# Reading the interface of a minibinder against early nodulin-like protein 16

The starting design is a helical minibinder of 94 residues that rests its second and third helices, and the loop between them, against the phytocyanin domain of early nodulin-like protein 16 from Arabidopsis thaliana.

Target sequence: KRWTVGDNKFWNPNINYTIWAQDKHFYLDDWLYFVYERNQYNVIEVNETNYISCNPNNPIANWSRGAGRDLVHLNVTRHYYLISGNGGGCYGGMKLAVLVEK

Starting binder sequence: MKSKEELIAEARKVIEQAKAAGASSEVVEDMNGQINSLEQIDSSMPPADAVEVLQDIINDILKLAEKQSEPVAKYLREHKSLFRQAREQYKAQQ

In silico complex, binder last:
Amino acid sequence: KRWTVGDNKFWNPNINYTIWAQDKHFYLDDWLYFVYERNQYNVIEVNETNYISCNPNNPIANWSRGAGRDLVHLNVTRHYYLISGNGGGCYGGMKLAVLVEK
Amino acid sequence: MKSKEELIAEARKVIEQAKAAGASSEVVEDMNGQINSLEQIDSSMPPADAVEVLQDIINDILKLAEKQSEPVAKYLREHKSLFRQAREQYKAQQ
């Protein structure tokens, strides 16, 4: 399944992605789709500590591809922590934690 | 039918033509980003979902072309055509 993160609000500040995610189940080989204005924000994967602190340093992965339409393949059964590491985005709520099941 | 790799190679050639026609570095970066998104789509994504992502990219290319001079817009429309071909190939898999 492909999930548009934030639905029709997309990847923007002042949206609660914990609420967006809490009624959903994410399974192996699902996809997250991030839609935002190119160069305004980004999509990076960080560890739990840096997710909590909004620290963009030493990311696990940079999922940003340059068009503001980024795809994250959930191909491992673990937690993924995704933030916008620029534009002040994470402090503005641009952070998402998902647990991939099965 | 063209493979995804063949479509990407053709799209990179169109980017070089757009550069030669005066496309700004910002436009070139956007075109490259679109190719990068196409590269991310693999066989694990259901075809209907791939079609939706490709339609978003096609719409972005149209909007970008509307802002450009005709020489550059010509190559952006060629770029869009390659993404439309990719979309149609995924549609055929449904």

On binder helix 2, Glu26, Glu29 and Asp30 form salt bridges with target Arg38, while Asn36, Ser37 and Gln40 hydrogen bond to the target's backbone. The binder's loop covers target Trp31, Leu71 and His73. Helix 3 lays Val53 against target Tyr33 and Leu71, between acidic residues that pair with target Arg2 and Arg69.

All structures and changes in binding here are computed, and none has been checked by experiment. Each step mutates the best design so far, called the template.

## 1. Gln40→Arg

With Gln40→Arg in helix 2, the design is expected to be a much weaker binder. The glutamine lies against target Arg65 and Leu71 and hydrogen bonds to the Leu71 backbone, whereas the mutant cannot be placed reliably on the target. A longer, positive side chain probably fits poorly so close to Arg65. The template stays.

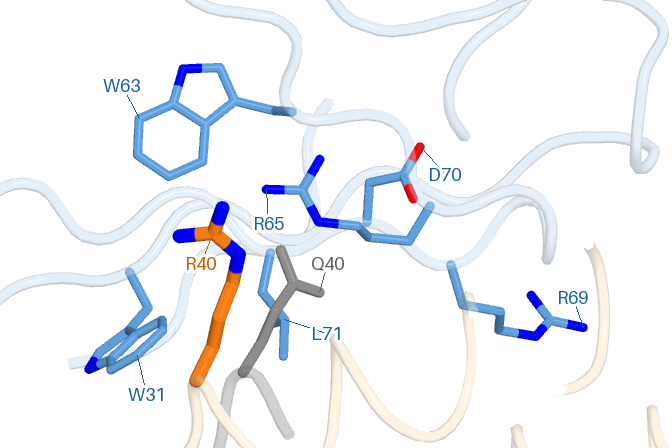
Gln40→Arg, with the old side chain in gray, the new one in orange, and target Trp31, Trp63, Arg65, Arg69, Asp70 and Leu71 in blue. Each close-up shows one of several predicted models, with close polar atoms joined by dashes; the discussion ignores those that don't recur across predictions.

## 2. Gly33→Trp, Val53→Trp and Asp56→Ile

Combining Gly33→Trp in helix 2 with Val53→Trp and Asp56→Ile in helix 3 is predicted to diminish binding sharply. In the template, Gly33 only grazes the target loop from Arg65 to Ala67, Val53 meets target Tyr33 and Leu71, and Asp56 hydrogen bonds to that tyrosine.

No dependable complex emerges, and the set is dropped. The tryptophans may crowd the interface, and isoleucine cannot keep the side-chain hydrogen bond, but these effects cannot be separated.

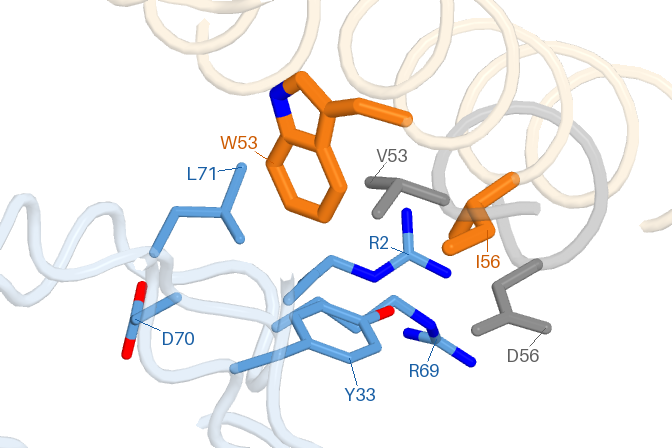
Val53→Trp and Asp56→Ile beside target Arg2, Tyr33, Arg69, Asp70 and Leu71.

## 3. Gly33→Thr

Gly33→Thr ranks about level with the template and is not kept. Threonine fills space against target Gly66 and Ala67, and binder Gln34 also reaches Ala67. However, binder Asn36 and Ser37 lose their hydrogen bonds to the target backbone, so the gains and losses may cancel.

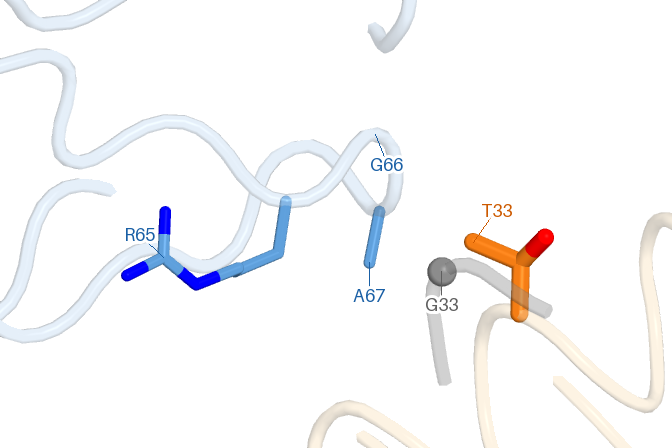
Gly33→Thr next to target Arg65, Gly66 and Ala67.

## 4. Gln40→Asn, Ser44→Asn and Asp49→Lys

The design carrying Gln40→Asn, Ser44→Asn and Asp49→Lys ranks far lower and is discarded. These positions supply the hydrogen bond to the target's Leu71 backbone, the loop's bonds to target Trp31 and His73, and a salt bridge to target Arg2, respectively. Lysine facing Arg2 could be repulsive, but with several mutations and an uncertain binding geometry, the cause remains open.

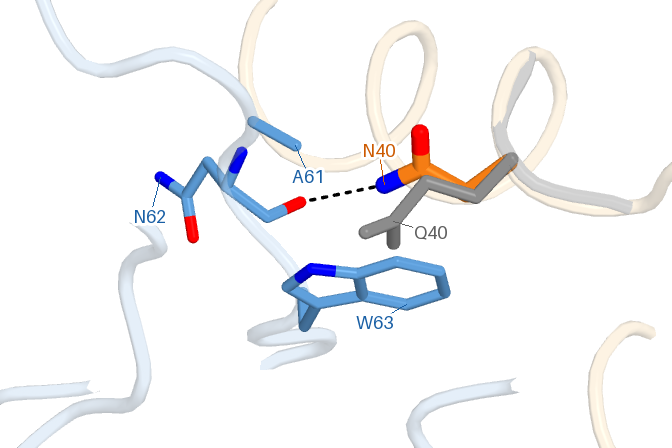
Gln40→Asn near target Ala61, Asn62 and Trp63, with the old binder overlaid on the new pose.

## 5. Gln40→Ile, Ser44→Gln and Asp56→His

Together, Gln40→Ile, Ser44→Gln and Asp56→His are expected to give a far weaker binder. Isoleucine puts a branched, nonpolar group by target Leu71, glutamine lengthens the small residue bonded to target Trp31 and His73, and histidine removes an acid beside target Tyr33 and Arg69. Any of these might contribute, and the modelled complex is too doubtful to say which. None is retained.

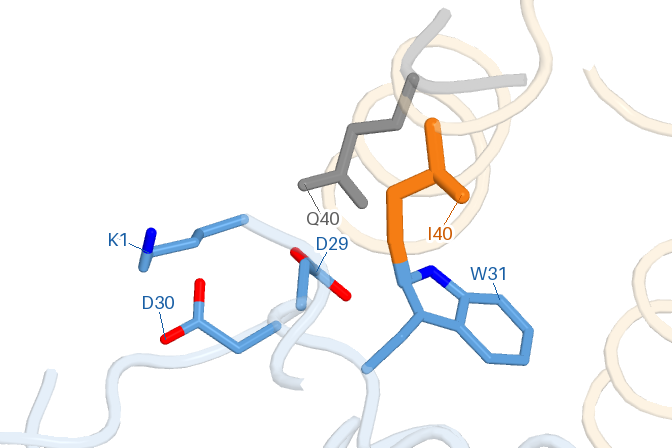
Gln40→Ile near target Lys1, Asp29, Asp30 and Trp31, with the old binder superimposed on the new pose.

## 6. His79→Phe

His79→Phe, in helix 4, leaves predicted binding essentially unchanged. Neither side chain makes lasting contact with the target. Small shifts elsewhere, including a hydrogen bond from binder Gln40 to the backbone of target Trp63, bring no net benefit, and histidine stays.

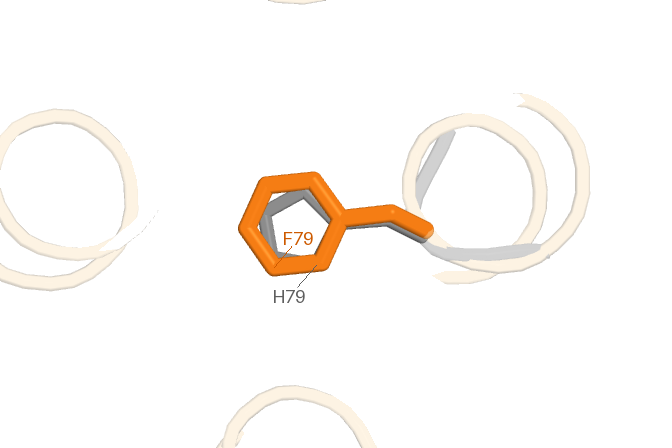
His79→Phe, with no target residue near enough to draw.

## 7. Ser37→Thr

Ser37→Thr in helix 2 is predicted to boost binding greatly. Threonine keeps serine's hydrogen bond to the backbone of target Arg69 and also presses against that residue, while binder Asp56 loses its own contact with it.

The likely advantage is the extra methyl group, which adds packing without giving up the hydroxyl. This design becomes the template.

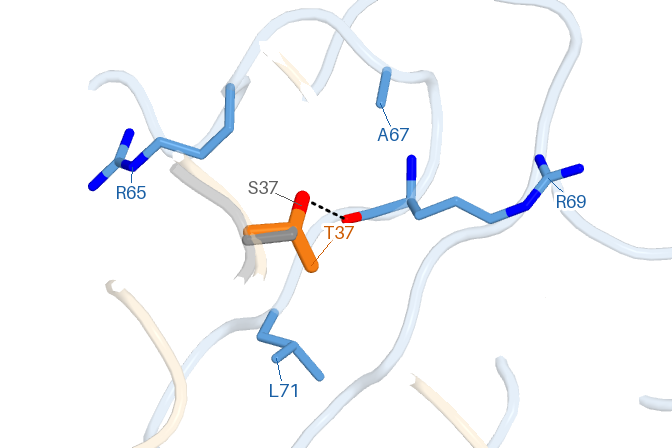
Ser37→Thr among target Arg65, Ala67, Arg69 and Leu71.

## 8. Asp30→Gln, Ile41→Met and His79→Gln

With Asp30→Gln, Ile41→Met and His79→Gln, the design ranks slightly lower. Binder Gln30 still touches target Arg38 but cannot form the salt bridge. In the binder loop, Met41 sits against target Leu71, which isoleucine only brushes, and Asp42 gains a hydrogen bond to target His73. Gln79 stays off the interface. These mixed changes do not single out a cause, and the template stands.

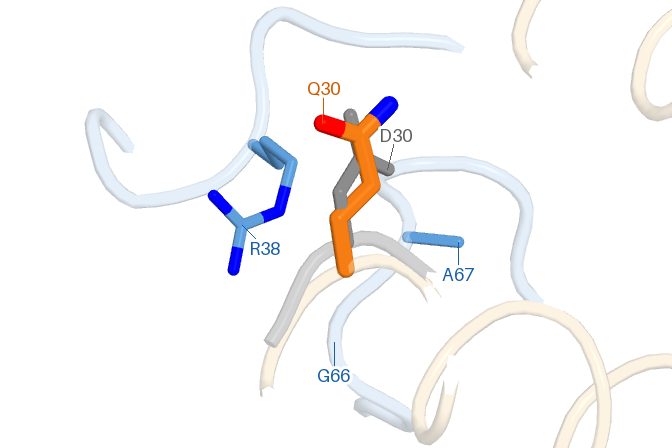
Asp30→Gln alongside target Arg38, Gly66 and Ala67.

## 9. Asp42→Asn

The loop mutation Asp42→Asn is expected to make a slightly stronger binder. Asparagine preserves the contact with target Trp31 and adds a hydrogen bond to target His73. A neutral amide can both donate and accept hydrogen bonds, and it may be easier to bury beside an aromatic ring than a charged carboxylate. Asn42 joins Thr37 in the template.

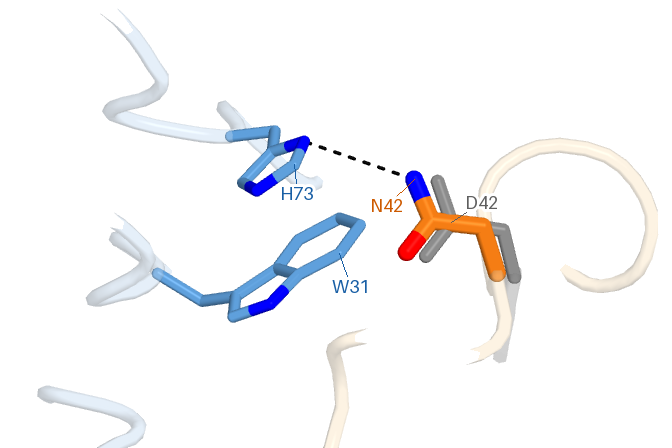
Asp42→Asn with target Trp31 and His73.

## 10. Asp49→Glu

Asp49→Glu in helix 3 makes no appreciable difference to predicted binding. Either acid leans on target Arg2 and forms a salt bridge with it, which suggests that the extra length matters little. Elsewhere, binder Val53 reaches Arg2 and Gln40 loses a bond to the backbone of target Trp63. Aspartate is retained.

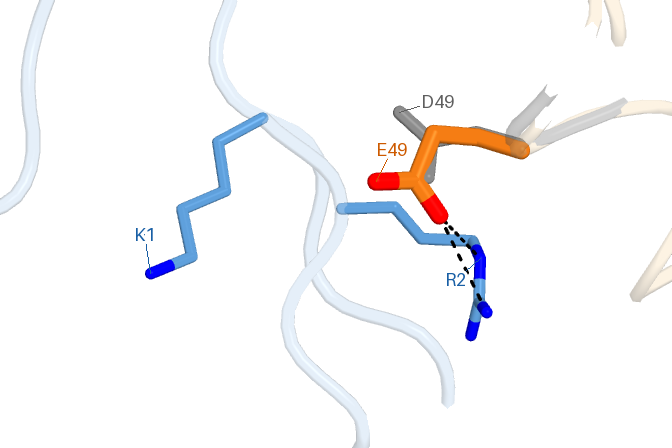
Asp49→Glu by target Lys1 and Arg2.

## 11. Glu26→Asp

Shortening an acid in helix 2, Glu26→Asp, gives much the same ranking. The salt bridge to target Arg38 survives, and a hydrogen bond to target Asn39 appears. That bond may simply replace one with water, leaving little gain. The template is unchanged at this step.

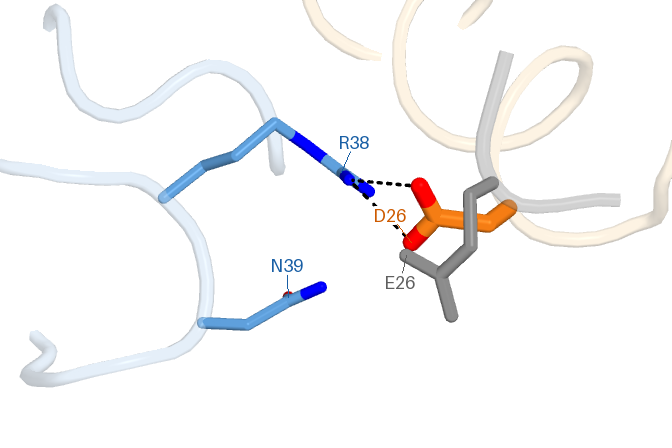
Glu26→Asp beside target Arg38 and Asn39.

## 12. Glu26→Asp, Asp30→Glu and Ile57→Leu

The combination of Glu26→Asp, Asp30→Glu and Ile57→Leu is predicted to boost binding slightly. Both acids remain paired with target Arg38. In helix 3, Leu57 settles against target Arg69, where isoleucine has no consistent contact, and binder Ile41 closes in on target Leu71.

The added packing is a plausible explanation, but only Glu26→Asp has been tested alone, so no single mutation can take the credit. All three enter the template.

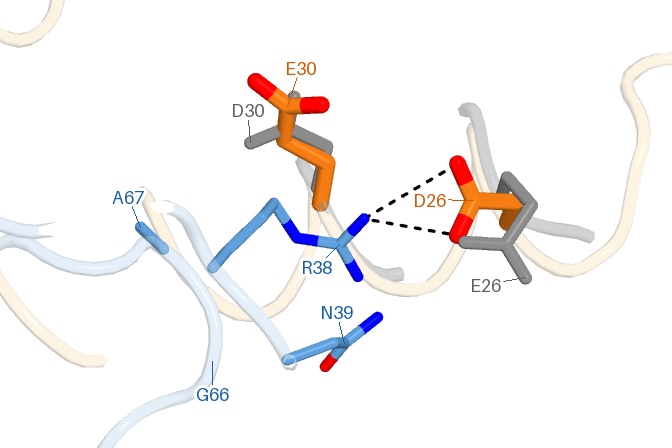
Asp30→Glu and Glu26→Asp near target Arg38, Asn39, Gly66 and Ala67.

## 13. Glu29→Tyr, Asn42→Ser and Met45→Glu

Introducing Glu29→Tyr, Asn42→Ser and Met45→Glu is predicted to diminish binding severely. In the template, Glu29 pairs with target Arg38, Asn42 bonds to target His73, and Met45 covers target Trp31 and Leu71. The mutant finds no convincing arrangement on the target and is set aside. Placing a charge on methionine's hydrophobic patch could be costly, although the other mutations may share the blame.

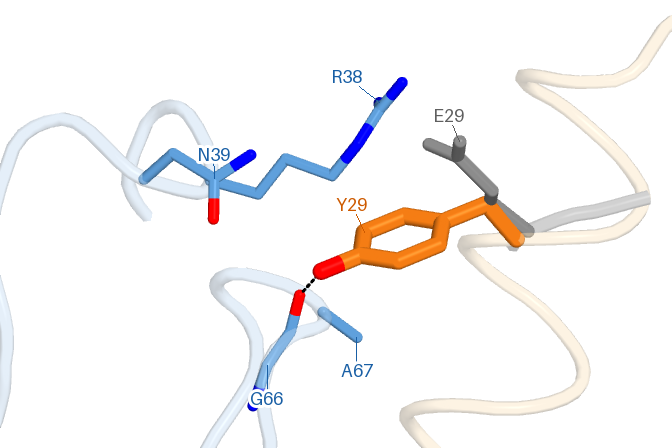
Glu29→Tyr near target Arg38, Asn39, Gly66 and Ala67, with the old binder aligned to the new pose.

## 14. Gln40→Ala

Gln40→Ala ranks on a par with the template and is not adopted. Alanine still touches target Leu71 but gives up the contact with target Arg65 and the bonds to the Trp63 and Leu71 backbones. Contacts also shift around target Arg2 and Asn39.

Glutamine's hydrogen bonds thus seem dispensable in this template. That suggests the arginine of step 1 suffers more from its bulk or charge than from a lost bond.

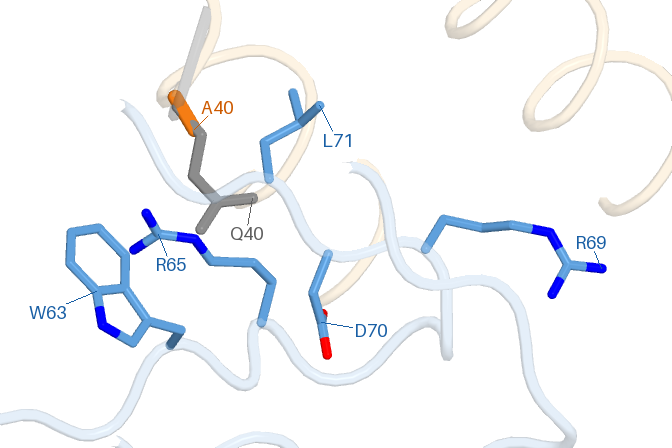
Gln40→Ala amid target Trp63, Arg65, Arg69, Asp70 and Leu71.

## 15. Ile15→Val

With Ile15→Val in helix 1, the binder is expected to be neither stronger nor weaker. Neither residue engages the target steadily. Binder Thr37, Gln40 and Ile41 each lose some contact without a change in rank, a reason to be cautious about crediting any one modelled contact. Isoleucine remains.

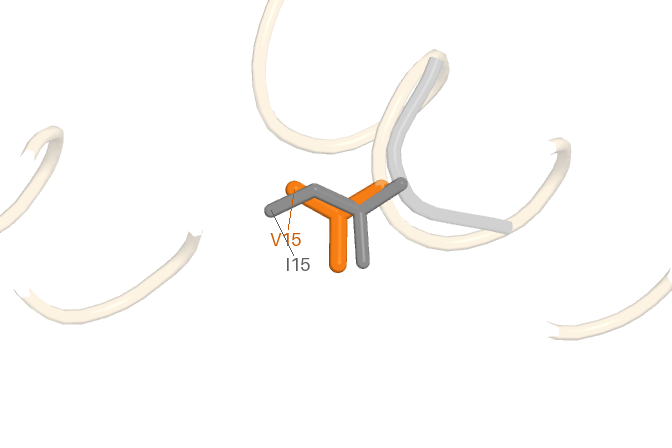
Ile15→Val, with no target residue within drawing range.

## 16. Glu30→Tyr

Predicted binding holds steady with Glu30→Tyr. The ring lies against target Arg38 and Ala67, but the salt bridges to Arg38 from binder positions 29 and 30 disappear. Broader packing may compensate for the lost charge pairing. The template keeps glutamate.

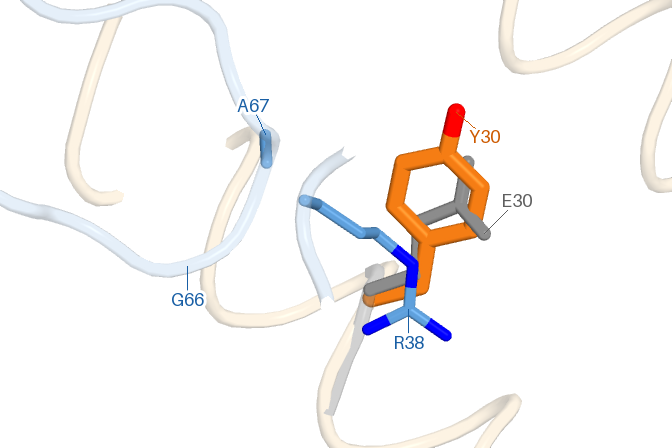
Glu30→Tyr with target Arg38, Gly66 and Ala67.

## 17. Asp60→Glu

Asp60→Glu in helix 3 ranks about the same and is not carried forward. The longer acid keeps the salt bridge to target Arg69 and also lies along it, while binder Asp56 gains a salt bridge to the same arginine. The contacts do not explain why these additions bring no benefit.

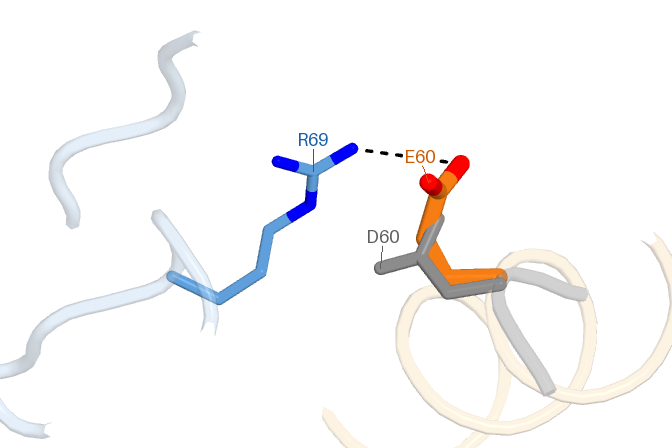
Asp60→Glu next to target Arg69.

## What this target wants from a binder

The best design overall comes from step 12 and carries Glu26→Asp, Asp30→Glu, Ser37→Thr, Asp42→Asn and Ile57→Leu. It ranks far higher than the start, and its interface is predicted with confidence.

Final binder sequence: MKSKEELIAEARKVIEQAKAAGASSDVVEEMNGQINTLEQINSSMPPADAVEVLQDLINDILKLAEKQSEPVAKYLREHKSLFRQAREQYKAQQ

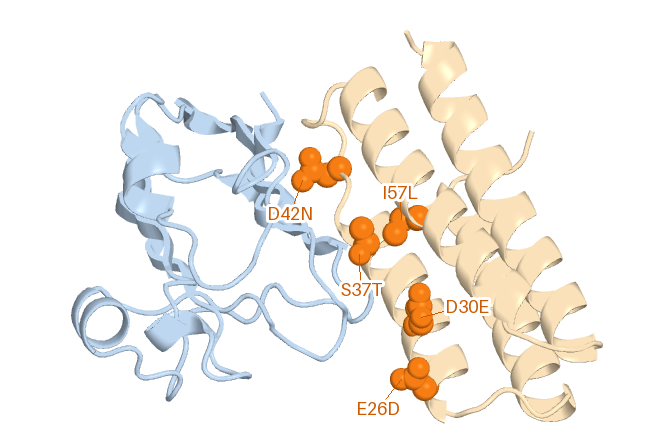
The whole final complex, with the target in pale blue, the binder in pale orange, and side chains that differ from the start as orange spheres.

The predictions favor modest adjustments that keep the existing fit. The clearest preference is threonine at binder position 37, which both hydrogen bonds to the backbone of target Arg69 and rests against that residue. In the binder loop, asparagine is slightly preferred to aspartate at 42, joining Ser44 at target Trp31 and His73. The favored design also lays nonpolar Ile41, Met45 and Val53 over the target's Trp31, Tyr33 and Leu71 patch, with Leu57 against target Arg69.

Around this center, the predictions favor acids facing the target's arginines: binder positions 26, 29 and 30 for Arg38, 49 and 52 for Arg2, and 60 for Arg69. Either acid serves at 26, 49 and 60, and tyrosine is tolerated at 30. Binder position 40 accepts glutamine or alanine, while the single mutations at 15 and 79, away from the interface, make little difference.

The clearest thing to avoid is arginine at binder position 40. Tryptophans at 33 and 53, glutamate at 45 and lysine at 49 are also suspect, although the predictions disfavor them only in combination with other mutations.